Engineer: A tyrosine sits among glutamates on a helix of our target, a phage protein from Gelderlandvirus. The binder is a nanobody.

Target sequence: MTFKHKNIVTEHSYLHTSEVIKFGKFGSDFPDEIERAEESVYEKYGVLVKYTGGSYSGCNFKFSTYQNPNILEAAVIYFDNILSKELKGKL

Starting nanobody: QVQLVESGGGLVQPRGSLRLSCAASGFIGRILLISWYRQAPGKEREMVSTIMIRRGGTNYSDSVKGRFTISRDNAKNTVYLHMNSLKPEDTAVYYCNAYSSFLDPWGQGTQVTVSS

Structure prediction before any mutation:
Amino acid sequence: MTFKHKNIVTEHSYLHTSEVIKFGKFGSDFPDEIERAEESVYEKYGVLVKYTGGSYSGCNFKFSTYQNPNILEAAVIYFDNILSKELKGKL
Amino acid sequence: QVQLVESGGGLVQPRGSLRLSCAASGFIGRILLISWYRQAPGKEREMVSTIMIRRGGTNYSDSVKGRFTISRDNAKNTVYLHMNSLKPEDTAVYYCNAYSSFLDPWGQGTQVTVSS
Repeated sequence: MTFKHKNIVTEHSYLHTSEVIKFGKFGSDFPDEIERAEESVYEKYGVLVKYTGGSYSGCNFKFSTYQNPNILEAAVIYFDNILSKELKGKL
Repeated sequence: QVQLVESGGGLVQPRGSLRLSCAASGFIGRILLISWYRQAPGKEREMVSTIMIRRGGTNYSDSVKGRFTISRDNAKNTVYLHMNSLKPEDTAVYYCNAYSSFLDPWGQGTQVTVSS
């Protein structure tokens, strides 16, 4: 939702812990798969995805938009689905 | 590391055309997007156009749709912004930015001035 001044840009972001990669594995072990998922999310939603680190419980991603923040939940769901498919049989 | 160098800025008359170049070098294999932003004096930096490096998809801000075209030359590792029908409102420093999950470098900018 864009409400005013063309020259004002408001970042909306959401920090998501994805459980697709866990148990001591990290996003840095699967850079190609993550990048393809990020490309798919950007292409579908215009949402930027950045890997911010991993833990035993999952991998952390920052989802960002400068448009309507209501699309962030759908983008997160879509990202996890794509990433899960990309990593099927690799974990 | 990734280095970005913008070029092609200059002084142009209204309704004129200009082509900006963003040459990428270094470790460029993880770049997902290259974007053009611009910043006029006293204003916030705003997105102008984006290209997905591998997939080719493009996006434009409403203010430049139909007038600007973003393209790439894979052999030269260069992204172009073709600017047509230029207006005084397009006067700004234009920056390119490379984006991936792991890096986000910026160029130093190139000045575009559209004077009546």

How do they meet?

Analyst: The structures and binding effects are all predictions, not measurements, and may be mistaken. With each chain numbered sequentially, rather than by an antibody scheme, that tyrosine is Y42. The binder's CDR1 and CDR2 loops cover its helix, including target E35, E38, E39 and E43, while CDR3 lies along the target strand from L48 to Y51. Each mutant is compared with the parent sequence, the best design so far.

Engineer: What does L32I/G57Y do to the binder?

Analyst: L32 in CDR1 rests against target E35, E38 and E39, while G57 in CDR2 has no steady contact. This mutant is more likely to bind, by the model, and becomes the parent sequence. I32 keeps the same neighbours, and Y57 reaches target Y42 and E43. The added ring plausibly explains the gain, though the swaps come together.

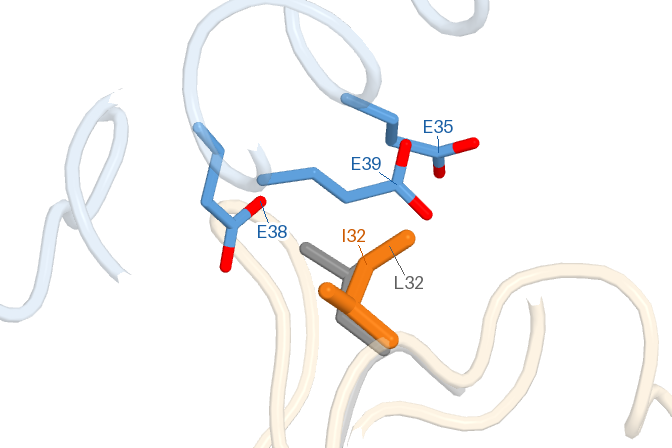
L32I beside target E35, E38 and E39, with the old side chain gray, the new one orange and target residues blue. These views use one predicted model apiece and draw its polar contacts as dashes; the text follows the consensus of the predictions, so the two can differ.

Engineer: And N59T/Y99W?

Analyst: N59 in CDR2 only grazes target Y42. Y99 in CDR3 lies against target L48, V49 and K50 and hydrogen-bonds to the V49 backbone. The model makes this pair less likely to bind. T59 remains peripheral, and W99 keeps the packing but loses the hydrogen bond. Binder S101 also loses bonds to target E38 and V49, so the larger ring may displace CDR3.

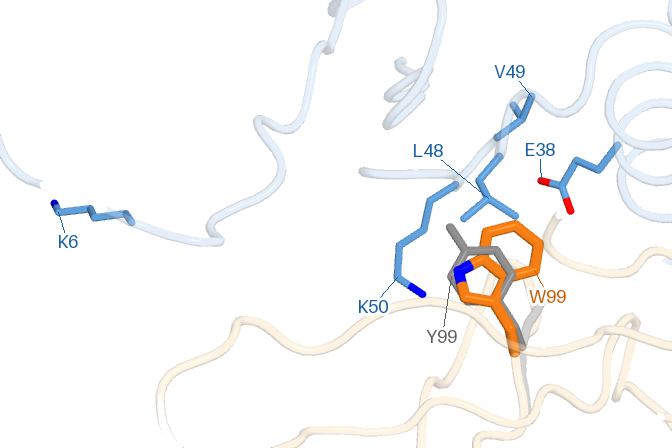
Y99W with target L48, V49 and K50.

Engineer: What about L33M/R54Q?

Analyst: L33 in CDR1 touches target Y42, and R54 in CDR2 forms a salt bridge with target E39, close to R36. Binding is predicted to be far less likely, and the nanobody cannot be placed reliably. Losing a positive charge beside an acidic helix could be responsible, but so could disturbed packing at Y42.

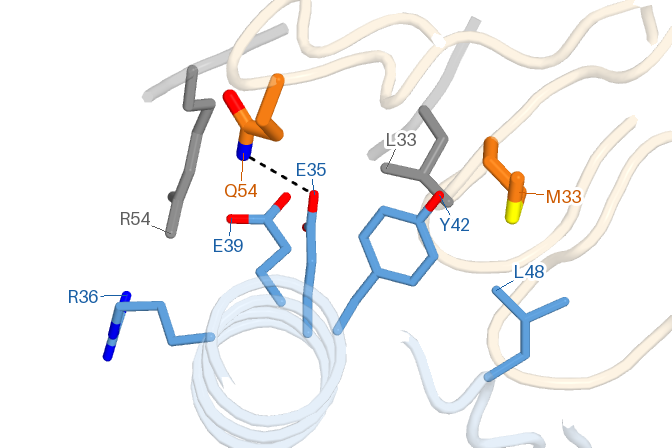
L33M/R54Q with target R36, E39 and Y42.

Engineer: How does M52L fare?

Analyst: M52 in CDR2 lies across target E39, Y42 and E43. By the model, this mutant is about as likely to bind, so the parent sequence keeps methionine. L52 retains Y42 and E43 but loses E39, while binder L33 picks up target L48. A similarly sized hydrophobic side chain seems an even trade.

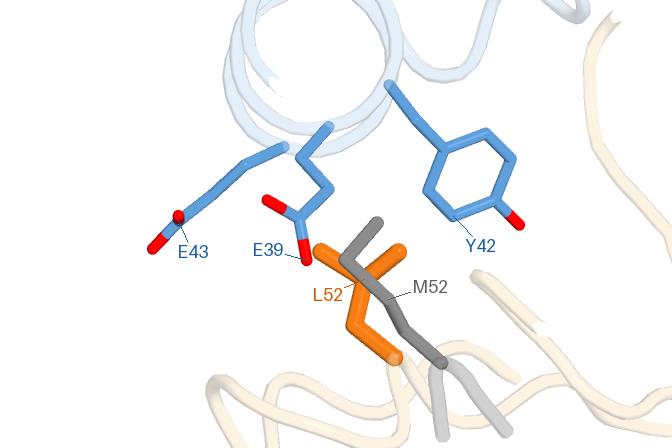
M52L with target E39, Y42 and E43.

Engineer: And M52Y, at the same spot?

Analyst: Replacing that methionine against the helix with tyrosine leaves the design far less likely to bind, by the model. No dependable arrangement emerges. Since leucine is tolerated, the space may be too tight for a rigid aromatic ring.

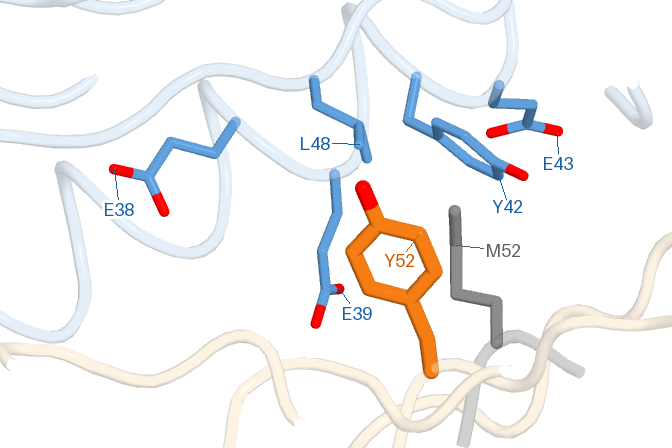
M52Y with target E39, Y42, E43 and L48.

Engineer: What happens with Y57E/S101Y?

Analyst: Y57 leans on target Y42 and E43. S101 in CDR3 hydrogen-bonds to target E38 and the backbones of V49 and Y51, and touches K50. This mutant comes out far less likely to bind, with no trustworthy modelled complex. Glutamate may be repelled by E43, and tyrosine may crowd the junction of helix and strand. Either could suffice.

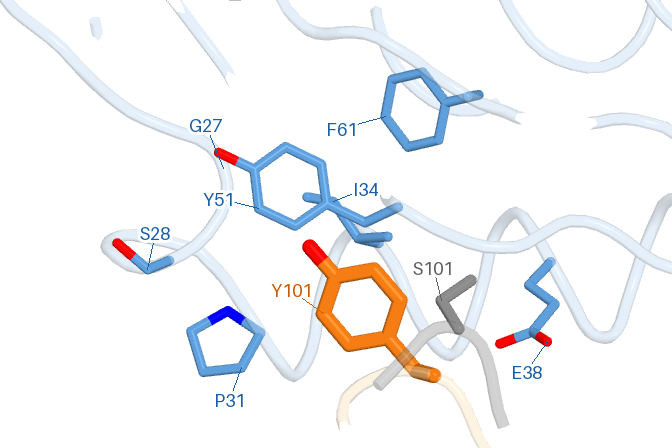
S101Y with target I34, E38 and Y51.

Engineer: What of Y99Q/S100N?

Analyst: Y99 covers the target strand, and its CDR3 neighbour S100 bonds through its backbone to target K50. The model finds binding far less likely and settles on no convincing placement. Losing the ring against target L48 is a plausible cause, though the asparagine may contribute.

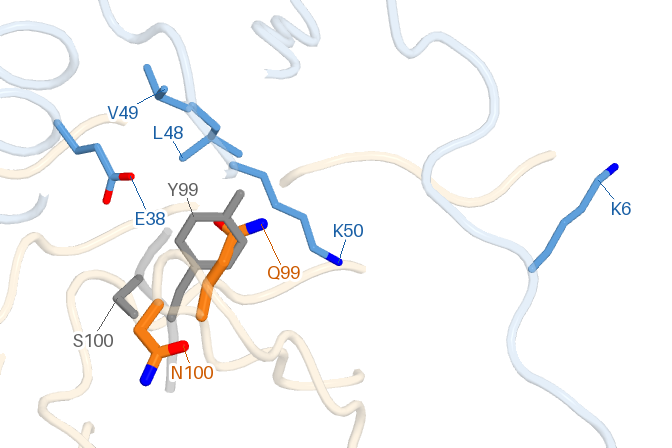
Y99Q/S100N with target L48, V49 and K50.

Engineer: How about Y99H alone?

Analyst: This replaces the tyrosine that spans target L48 to K50, and the predicted likelihood of binding is essentially unchanged. The parent sequence stays. H99 keeps the L48 contact and the bond to the V49 backbone, although CDR3 loses contacts with target K50. Set beside tryptophan, this suggests that a ring preserving that bond is what suits the position.

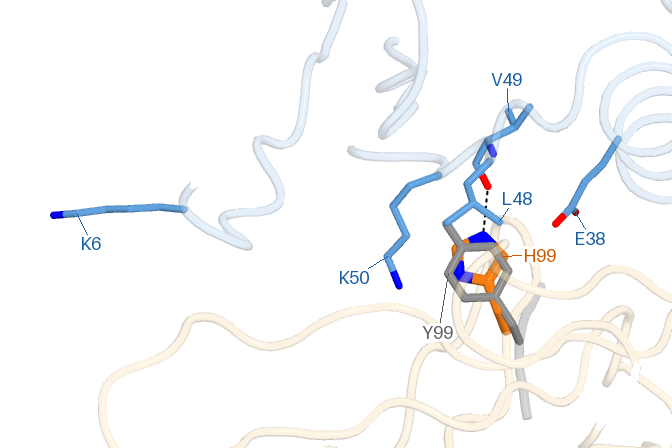
Y99H with target L48, V49 and K50.

Engineer: What does I31R/S101A give?

Analyst: I31 in CDR1 has no consistent partner, while S101 links target E38 to the strand. The mutant is less likely to bind, by the model. R31 gains a salt bridge to target E39 but approaches the positive R36, and A101 keeps only its backbone bonds. Binder R30 loses target P31 and D32, and binder I32 loses E35. A shifted CDR1 may outweigh the new bridge, but this pair alone cannot assign blame.

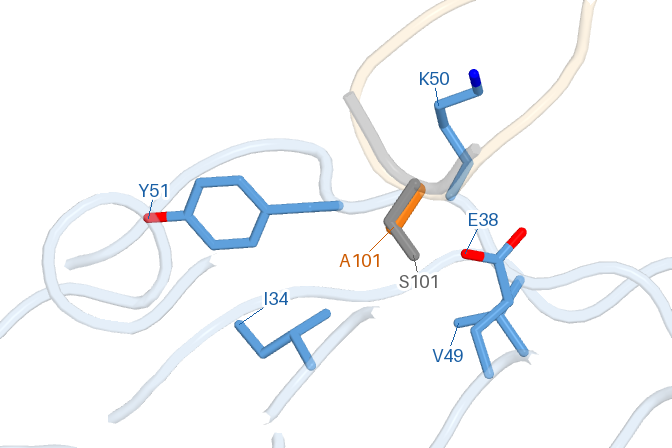
S101A with target E38, V49, K50 and Y51.

Engineer: And L103F?

Analyst: L103 in CDR3 bonds to target K50 through its backbone. With phenylalanine, binding is less likely in the prediction. F103 merely brushes K50. Binder Y99 and S101 gain bonds to the strand's backbone, but S101 loses others to target E38 and V49, and binder I32 loses E39. The bulkier residue probably shifts how the loop sits.

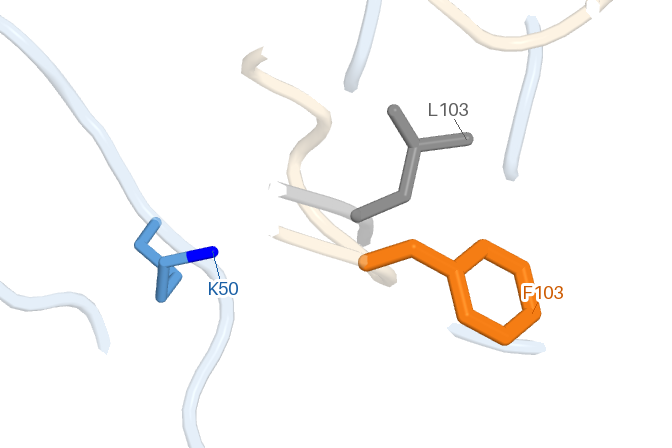
L103F with target K50.

Engineer: Where does S101D/D104F land?

Analyst: S101 hydrogen-bonds to target E38 and the strand, whereas D104 in CDR3 hardly reaches target K50. The model rates this mutant far less likely to bind and offers no reliable complex. Aspartate beside E38 would bring negative charges together, a reasonable suspect, although D104F is not tested separately.

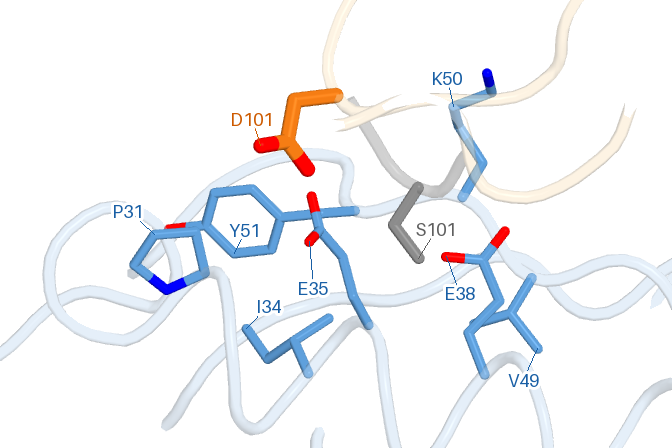
S101D, laid onto the earlier design's pose, with target E35, E38 and Y51.

Engineer: What about R54W?

Analyst: R54 pairs with target E39 while sitting near the like-charged R36. This swap makes binding far less likely, by the model, and leaves the nanobody's position uncertain. Together with the glutamine-containing mutant, it suggests that the salt bridge is worth more than any repulsion from R36, though tryptophan's bulk may also matter.

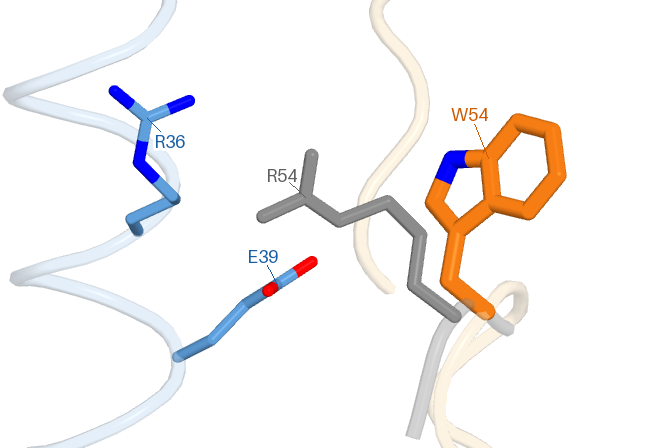
R54W with target R36 and E39.

Engineer: How does Y57K/S100D do?

Analyst: Y57 contacts target Y42 and E43, and the S100 backbone bonds to target K50. The pair is predicted to be far less likely to bind, with no credible docked arrangement. Both new charges look complementary to their neighbours, so charge matching apparently cannot make up for a lost ring or an altered CDR3.

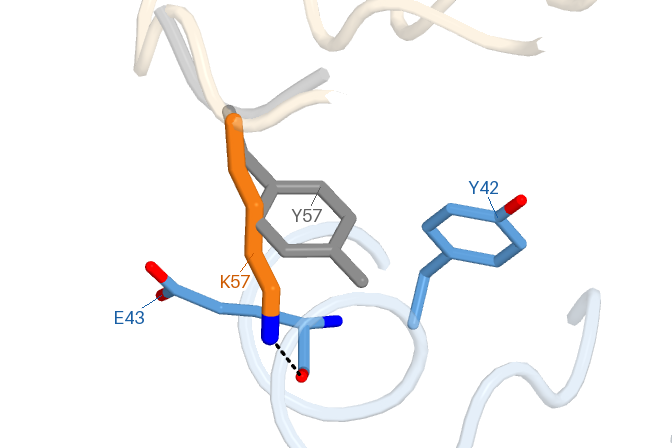
Y57K with target Y42 and E43.

Engineer: And Y57T by itself?

Analyst: It removes the ring lying on target Y42 and E43. By the model, the mutant is less likely to bind. T57 hydrogen-bonds to E43 but no longer meets Y42, and binder S101 loses its packing against target K50. A small polar contact seems a poor substitute for broad aromatic packing.

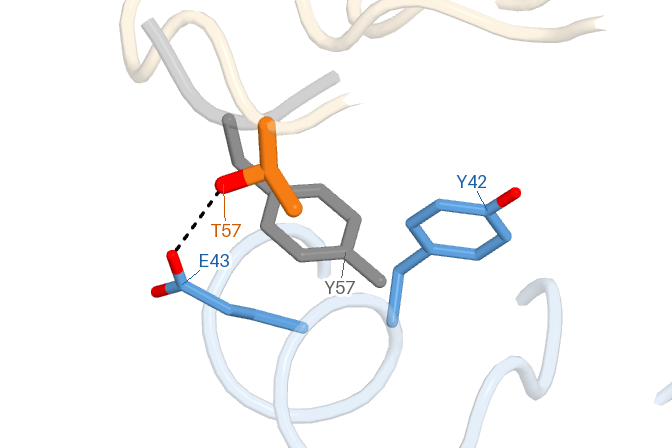
Y57T with target Y42 and E43.

Engineer: What does S101A do on its own?

Analyst: The serine bonds to target E38, V49 and Y51 and rests against K50. This mutant is more likely to bind, by the model, and becomes the parent sequence. A101 keeps its backbone bonds to E38 and Y51 and the K50 contact, giving up the side-chain bond to E38 and the bond to V49. Perhaps the hydroxyl's bonds do not repay the cost of shedding water. This also points to I31R as the liability in the earlier pair.

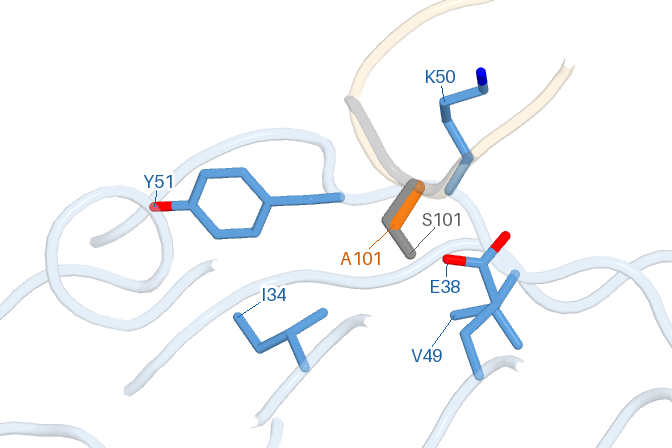
S101A with target I34, E38, K50 and Y51.

Engineer: And Y57R?

Analyst: Again the tyrosine against target Y42 and E43 is replaced, and the model judges binding less likely. R57 only skims E43. Binder R55 gains packing there but loses its bond to the target R36 backbone. As with threonine, the missing ring is the likely cost.

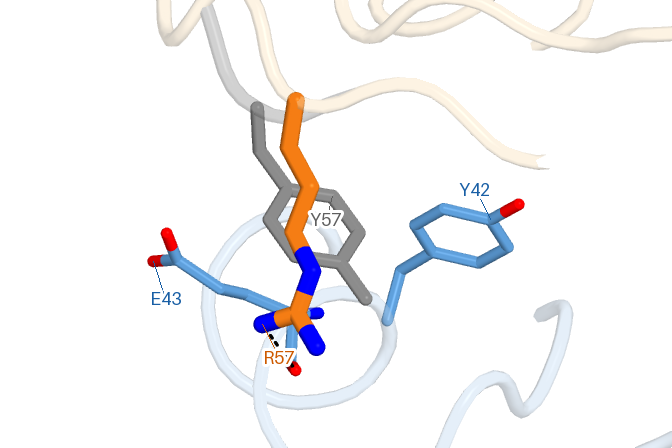
Y57R with target Y42 and E43.

Engineer: Which design comes out best overall?

Analyst: The one carrying L32I/G57Y/S101A. By the model, it is far more likely to bind than the starting nanobody, with moderate confidence in its interface.

Final sequence: QVQLVESGGGLVQPRGSLRLSCAASGFIGRIILISWYRQAPGKEREMVSTIMIRRGYTNYSDSVKGRFTISRDNAKNTVYLHMNSLKPEDTAVYYCNAYSAFLDPWGQGTQVTVSS

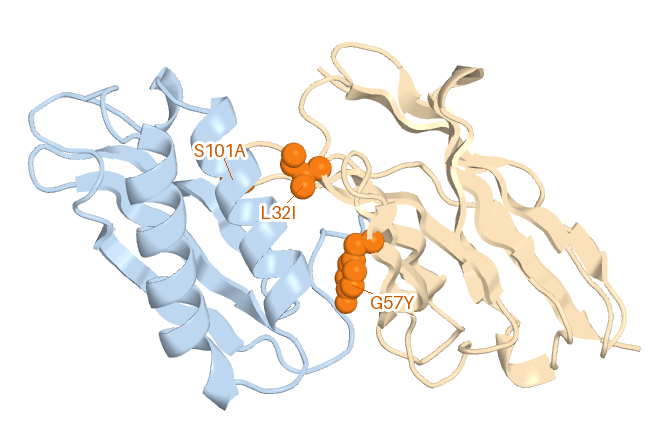
The final complex, with the target pale blue, the binder pale orange and side chains that differ from the start as orange spheres.

Engineer: So what does this target want from a binder?

Analyst: The predictions favor arginines along the acidic helix, where binder R30, R54 and R55 pair with target D32, E35, E39 and E43, though only R54 is probed by swaps. Binder I32 also lies on that helix. Around target Y42, beside binder L33 and T50, they favor methionine or leucine at binder position 52 and tyrosine at 57.

Along the strand, they favor tyrosine or histidine at binder position 99 and a small residue at 101, preferably alanine, with its backbone bonded to target Y51. Binder F102, never varied, packs between helix and strand.

The swaps to avoid put large rings at 52, 54 or 103, or remove the ring at 57. Paired swaps also cast doubt on arginine at 31, tryptophan at 99, and bulk or negative charge at 101. Even on this acidic surface, the predictions favor close fit over extra positive charge.